# Mutating a nanobody against a DUF4440 domain-containing protein

The target is a DUF4440 domain-containing protein from Sphingobacteriaceae, possibly a single domain of it.

Target sequence: MESEILKLEAQLIAAILSSDVKVLDQLLHDELIFVNHLGMVLSKKEDLAPHISGDLKITELAVLNQQLHLFGDTCAVVVSKNIRGIYLDQPFENGVKFTRIWKLFNEHWKVIAASSVSC

Starting nanobody: QVQLQESGGGLVMTGGSLRLSCAVSGRTSSIKVAAWFRQAPGKEREFVSGMFWDDDRTYSADSVKDRFTISRDKTKNTVYLQMNSLKPEDTAVYYCAALRGLLTGYVPNLRGAFYWGQGTQVTVSS

This is the structural model for those sequences.
Amino acid sequence: MESEILKLEAQLIAAILSSDVKVLDQLLHDELIFVNHLGMVLSKKEDLAPHISGDLKITELAVLNQQLHLFGDTCAVVVSKNIRGIYLDQPFENGVKFTRIWKLFNEHWKVIAASSVSC
Amino acid sequence: QVQLQESGGGLVMTGGSLRLSCAVSGRTSSIKVAAWFRQAPGKEREFVSGMFWDDDRTYSADSVKDRFTISRDKTKNTVYLQMNSLKPEDTAVYYCAALRGLLTGYVPNLRGAFYWGQGTQVTVSS
Repeated sequence: MESEILKLEAQLIAAILSSDVKVLDQLLHDELIFVNHLGMVLSKKEDLAPHISGDLKITELAVLNQQLHLFGDTCAVVVSKNIRGIYLDQPFENGVKFTRIWKLFNEHWKVIAASSVSC
Repeated sequence: QVQLQESGGGLVMTGGSLRLSCAVSGRTSSIKVAAWFRQAPGKEREFVSGMFWDDDRTYSADSVKDRFTISRDKTKNTVYLQMNSLKPEDTAVYYCAALRGLLTGYVPNLRGAFYWGQGTQVTVSS
């Protein structure tokens, strides 16, 4: 179970780095709620849109710390990352701590909720 | 290029109201988000309220969500912040901000991606 979530987290990172919207669409639940650091609630469509448009190009995701907490069919992941890329033609590098909630649906794990904070 | 110009700041008594305006000019067709931030002396610039440019969704920080309302006049390309029930802790320089691209959760601290106004002082006295 934990090893499966670690594999899914690695798949998520790879998809983010390559802007692989097809894989992201498979891993994210259609009713995803994502609260960003401003308190704004983003939908799955809005979370995917910067990848589709090319506004966001992430070039490095370095995992600094990761914790998993399994609750049967639900897993909470807290992960601290250093992220580099280009956003709206501006290079960036920042630390981000994500909380992600994975839930098992008919043998498929999907992210149902997430939040991000600066760190 | 997008230019932002705030107005409407000033001195107001506790419990009073102010309406800030932000005139948005230049290549405004690509703006996706408008927002207000504020910065009190010695503090980090903090999010106050924001809206999606092309729909009616708005978001406000918990500390202001029952008192402040962001809105926009599409015919004038003007963004407003209606501030009611003002408190001394609302004293700050208020900045209008615009983002030409789509929001993301991966870049929480990217001030260079926003267009910023010069700021307008709001002072709330007892």

The site spans target helices (including Glu46 and Pro50), strands (Met40, Tyr87, Asn94, Phe98) and loops (Leu38, Asp55, Leu88). Numbering is sequential along each chain and follows no antibody scheme.

All structures and effects on binding are computed predictions, not measurements. Each step makes one mutation in the incumbent, the best nanobody so far.

## Step 1: Gly101→Arg

Gly101 in CDR3 only grazes target Asp55, Tyr87 and Leu88. With arginine, the design ranks far lower and is dropped. The nanobody cannot be placed reliably, perhaps because the long, charged side chain does not fit, despite the nearby aspartate.

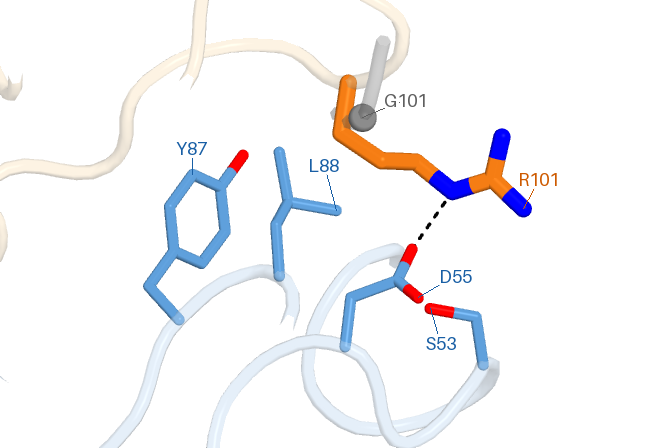
Gly101→Arg, with the old residue in gray, the new in orange and target Ser53, Asp55, Tyr87 and Leu88 in blue. These views use one predicted model apiece and draw its polar contacts as dashes; the text counts only contacts that most of the models share.

## Step 2: Ala113→Pro

Ala113 in CDR3 rests against target Tyr87. Proline is expected to hurt, so alanine stays. The predicted binding mode becomes uncertain, possibly because proline restricts the loop's backbone and removes an amide hydrogen.

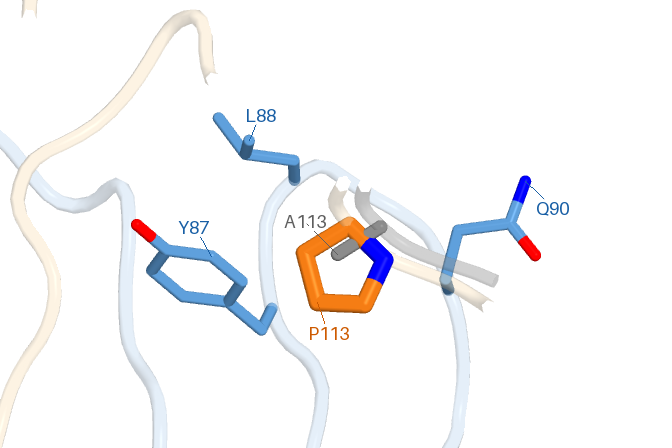
Ala113→Pro beside target Tyr87, Leu88 and Gln90.

## Step 3: Gly101→Gln

Glutamine replaces the CDR3 glycine that skims target Asp55, Tyr87 and Leu88. The design ranks higher and becomes the incumbent.

Gln101 packs against those residues and target Pro50, and hydrogen-bonds to Ser53, Asp55 and, through its own backbone, Tyr87. A neutral amide, both donor and acceptor, probably suits this polar spot. Elsewhere, binder Arg57, Tyr59 and Leu103 gain contacts, while Thr104 leaves target Tyr87.

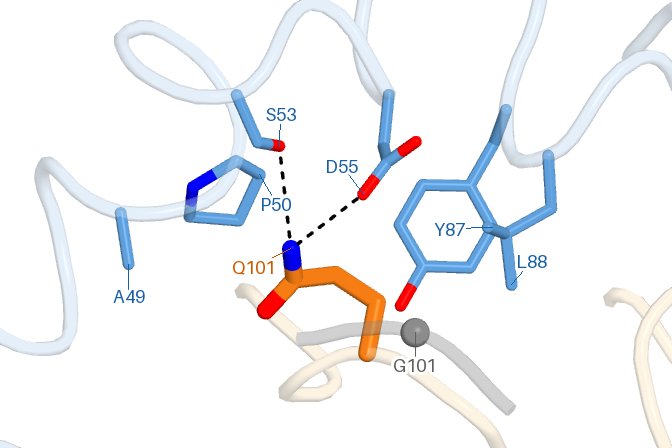
Gly101→Gln with target Pro50, Ser53, Asp55, Tyr87 and Leu88.

## Step 4: Leu103→Tyr

Leu103 in CDR3 touches target Leu38, and its backbone hydrogen-bonds to Asn36. Tyrosine ranks far lower and is discarded. No dependable complex emerges, suggesting that a rigid, polar-tipped ring cannot occupy leucine's space.

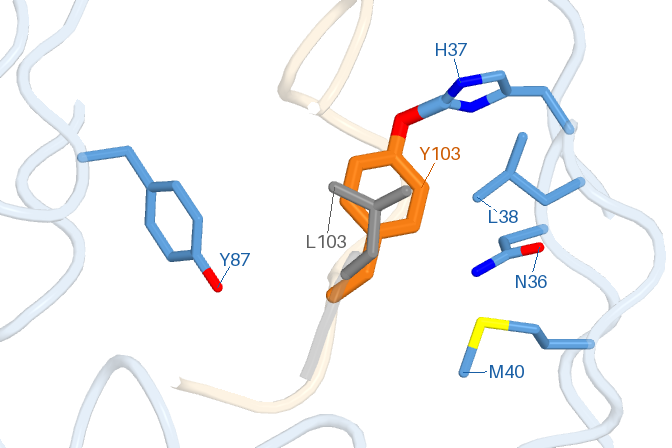
Leu103→Tyr near target Asn36, Leu38 and Met40.

## Step 5: Leu110→Ile

Leu110 in CDR3 lies against target Tyr87 and Phe92. The ranking hardly moves, and leucine is retained. Isoleucine keeps both contacts and adds target Gln90, so either hydrophobic shape seems adequate.

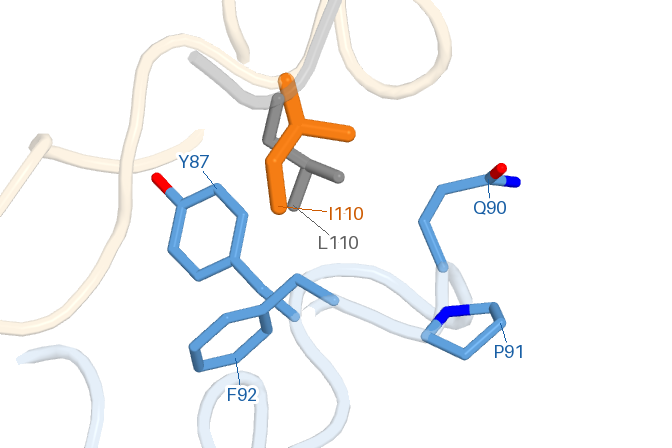
Leu110→Ile with target Tyr87, Gln90 and Phe92.

## Step 6: Leu99→Phe

Leu99 in CDR3 contacts target Tyr87 and Leu88. Phenylalanine is expected to hurt badly and is not kept. It finds no consistent contact with the target, implying that shape matters here as well as hydrophobicity.

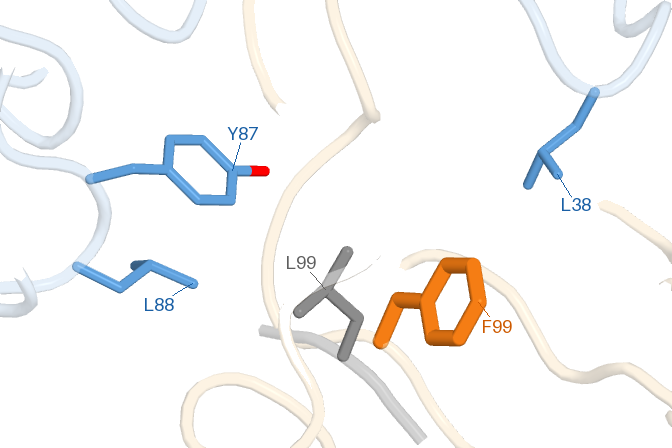
Leu99→Phe near target Leu38, Tyr87 and Leu88.

## Step 7: Tyr106→Phe

Tyr106 in CDR3 sits among target Ile16, Ile58, Ile83 and Phe98, with its backbone hydrogen-bonded to Asn94. The variant ranks about level, leaving the incumbent in place. Phenylalanine preserves all these contacts, so the hydroxyl appears dispensable in this hydrophobic pocket.

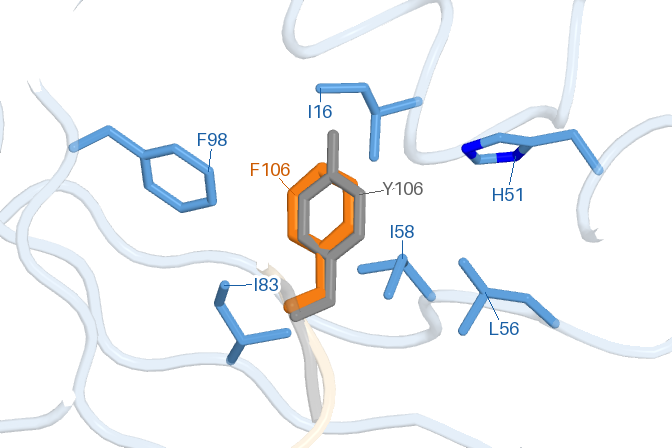
Tyr106→Phe among target Ile16, Ile58, Ile83 and Phe98.

## Step 8: Arg57→Gln

Arg57 in CDR2 forms a salt bridge with target Glu46 and a hydrogen bond to the backbone of Val41. Glutamine ranks far lower, so arginine remains. The variant has no reliable placement, plausibly because a shorter, neutral side chain cannot maintain both links.

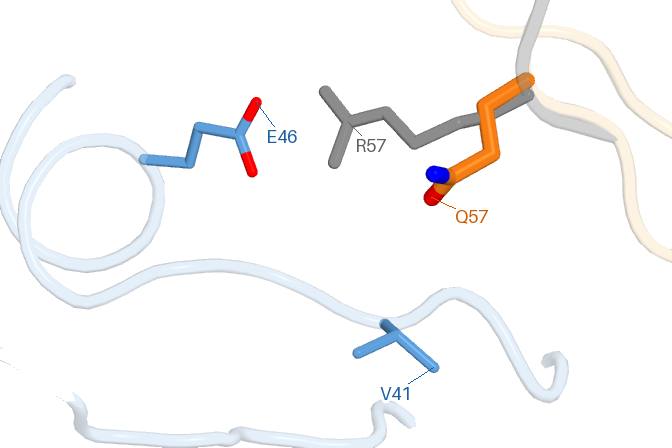
Arg57→Gln laid onto the earlier design's pose, with target Val41 and Glu46.

## Step 9: Pro108→Ile

In the incumbent, Pro108 of CDR3 leans on target Asn94. Isoleucine is expected to help and is carried forward.

Ile108 packs against target His37, Asn94, Val96 and Ser118, and its backbone hydrogen-bonds to His37 and Asn94. The branched side chain may cover this surface better, and it comes with a backbone NH that proline lacks. Binder Thr104 regains target Tyr87, although Gln101 loses its backbone bond to that residue and Leu110 parts from target Phe92.

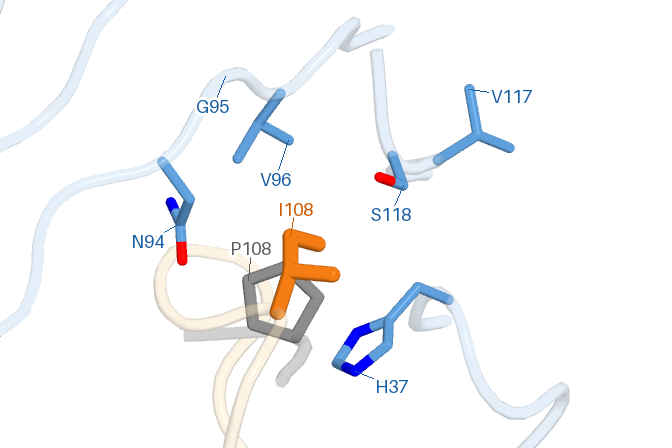
Pro108→Ile with target His37, Asn94, Val96 and Ser118.

## Step 10: Arg100→Ile

Arg100 in CDR3 lies along target Leu88 and forms a salt bridge with Asp89. The mutant ranks far below the incumbent and is set aside. Its position on the target is uncertain; losing the charge pair is a likely cause, since isoleucine offers only nonpolar contact.

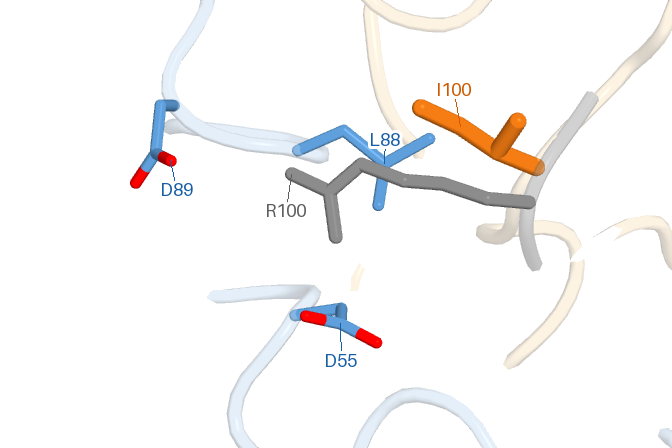
Arg100→Ile overlaid on the earlier design's pose, with target Asp55, Leu88 and Asp89.

## Step 11: Tyr59→Phe

Tyr59 in CDR2 covers target Gly39 and Met40. Phenylalanine ranks higher and joins the incumbent. The ring keeps both contacts and also reaches target Leu38, probably settling onto this nonpolar stretch more easily without a hydroxyl.

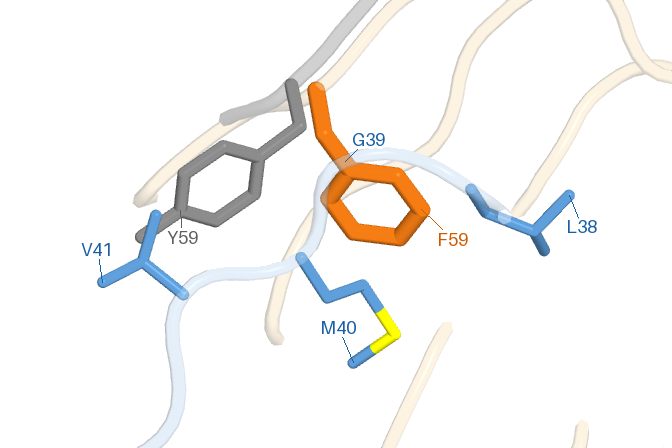
Tyr59→Phe beside target Leu38, Gly39, Met40 and Val41.

## Step 12: Leu110→Ala

CDR3's Leu110 now packs against target Tyr87 alone. Alanine makes no appreciable difference to the ranking, and leucine stays. Ala110 still touches Tyr87, while other CDR3 contacts are gained and lost, so a large side chain seems unnecessary here.

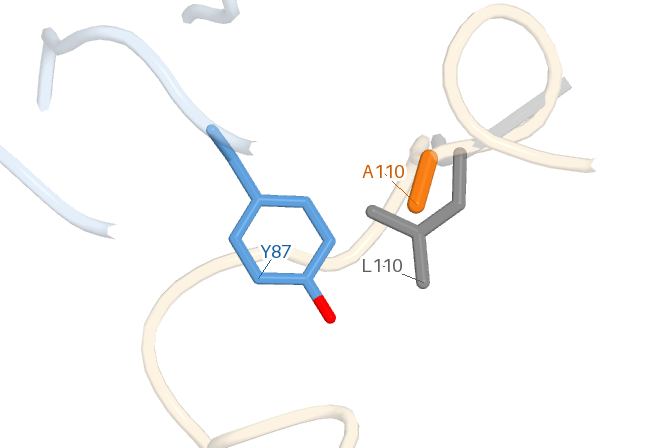
Leu110→Ala next to target Tyr87.

## Step 13: Gly105→Phe

Gly105 in CDR3 makes only faint contact with target Phe34, Asn36, Val96, Phe98 and Ser116. The mutation ranks lower and is not adopted. The new ring packs against target Phe34, Asp47 and Phe98, which does not explain the decline. The loop may need glycine's backbone freedom.

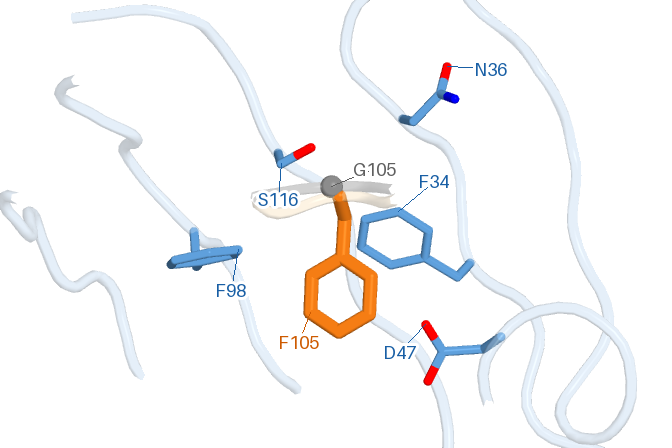
Gly105→Phe among target Phe34, Asn36, Asp47, Phe98 and Ser116.

## Step 14: Leu99→Tyr

At this stage, CDR3's Leu99 rests on target Leu88. Tyrosine is expected to hurt greatly, so the incumbent stands. Like phenylalanine, it holds no stable target contact.

Binder Leu103 gains a backbone bond to target Asn36, but Arg100 loses its salt bridge to target Asp89 and Ala113 leaves target Tyr87. An aromatic ring here may displace neighboring parts of the loop.

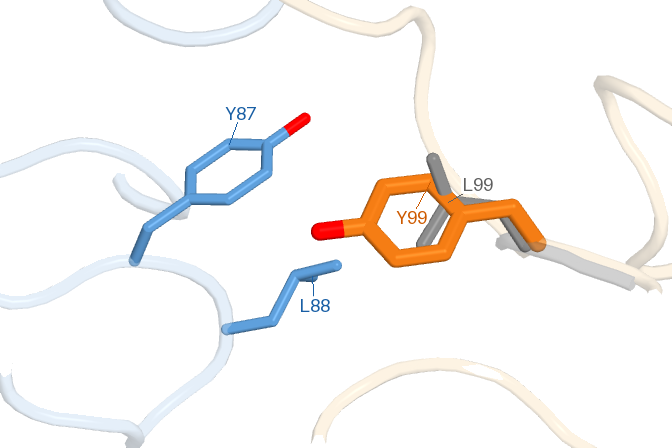
Leu99→Tyr near target Tyr87 and Leu88.

## Step 15: Arg57→Lys

Lysine replaces the CDR2 arginine that links target Glu46 and the Val41 backbone. It ranks far lower and is rejected. No convincing complex is predicted even though the charge is preserved, which suggests a need for arginine's reach and multiple hydrogen-bond donors.

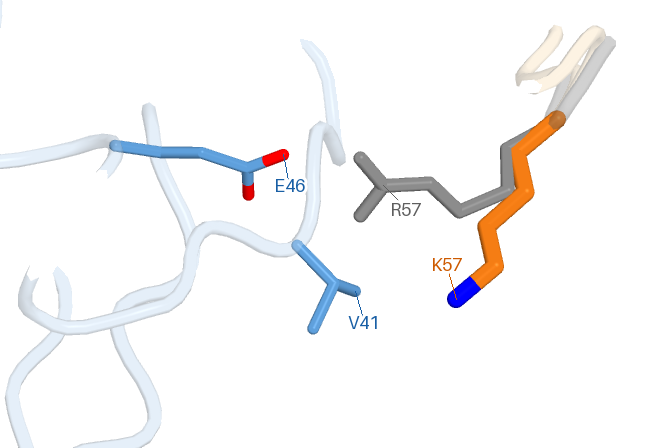
Arg57→Lys superposed on the earlier design's pose, with target Val41 and Glu46.

## Step 16: Arg57→Ser

The same arginine, still bonded to target Glu46 and Val41, becomes a small polar residue. Serine is expected to hurt severely and is dropped. The nanobody's placement is again unresolved, presumably because serine cannot span the two partners.

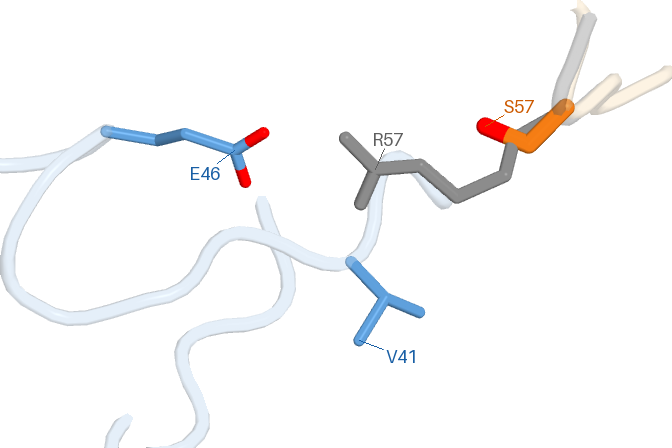
Arg57→Ser laid onto the earlier design's pose, with target Val41 and Glu46.

## Step 17: Leu102→Arg

Leu102 in CDR3 touches target Glu46, and its backbone hydrogen-bonds to Tyr87. With arginine the design ranks far lower, so leucine is kept.

Arg102 retains both contacts and adds a salt bridge to Glu46. Binder Val33, Phe52 and Gly105 gain contacts too, but Phe52, Phe59 and Leu99 lose their packing against target Met40, Leu38 and Leu88, respectively. Those hydrophobic losses may outweigh the new charge pair.

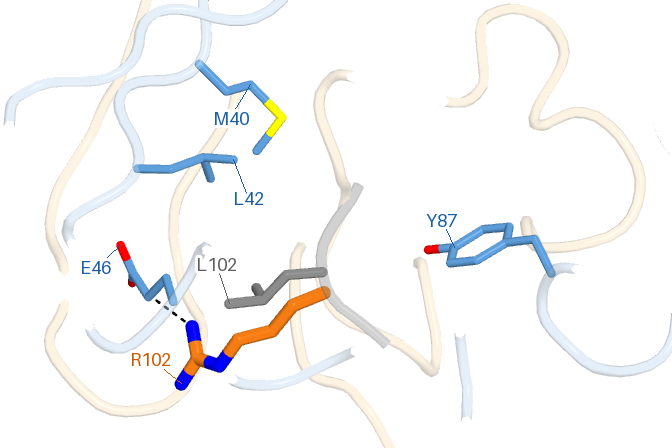
Leu102→Arg with target Met40, Leu42, Glu46 and Tyr87.

## The design with Gly101→Gln, Pro108→Ile and Tyr59→Phe

The best design carries these three mutations. It ranks far higher than the starting nanobody, and its interface is predicted with confidence.

Final sequence: QVQLQESGGGLVMTGGSLRLSCAVSGRTSSIKVAAWFRQAPGKEREFVSGMFWDDDRTFSADSVKDRFTISRDKTKNTVYLQMNSLKPEDTAVYYCAALRQLLTGYVINLRGAFYWGQGTQVTVSS

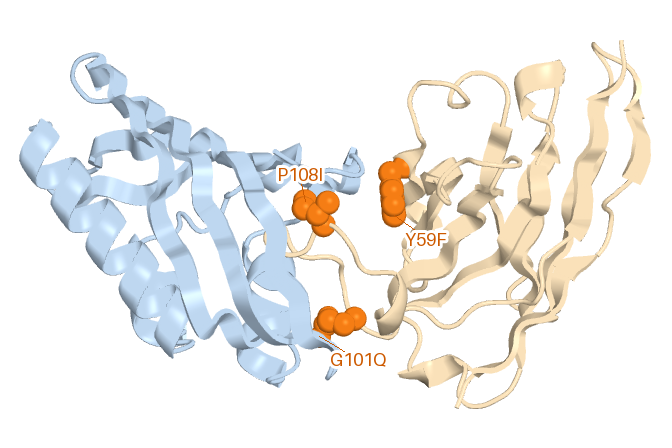
The final complex, with the target in pale blue, the binder in pale orange and the changed side chains as orange spheres.

## What this target wants from a binder

The predictions favor a largely hydrophobic CDR3 with a few well-placed polar groups. Binder position 106 fills the pocket at target Ile16, Ile58, Ile83 and Phe98 about equally well with tyrosine or phenylalanine, and isoleucine at 108 covers target His37, Asn94 and Val96. Leucine is preferred to the replacements tried at 99, 102 and 103. Glutamine at 101 supplies hydrogen bonds to target Ser53 and Asp55, while arginine at 100 pairs with target Asp55 and Asp89.

In CDR2, the predictions favor phenylalanine at 59 over the target's Leu38–Met40 stretch, and specifically arginine at 57 to link target Glu46 and the Val41 backbone.

Binder position 110 tolerates isoleucine or alanine. The changes expected to hurt are aromatic rings at 99, 103 or 105, arginine at 101 or 102, proline at 113, and giving up arginine at 57 or 100. An added contact, even a salt bridge, need not improve predicted binding when the surrounding packing suffers.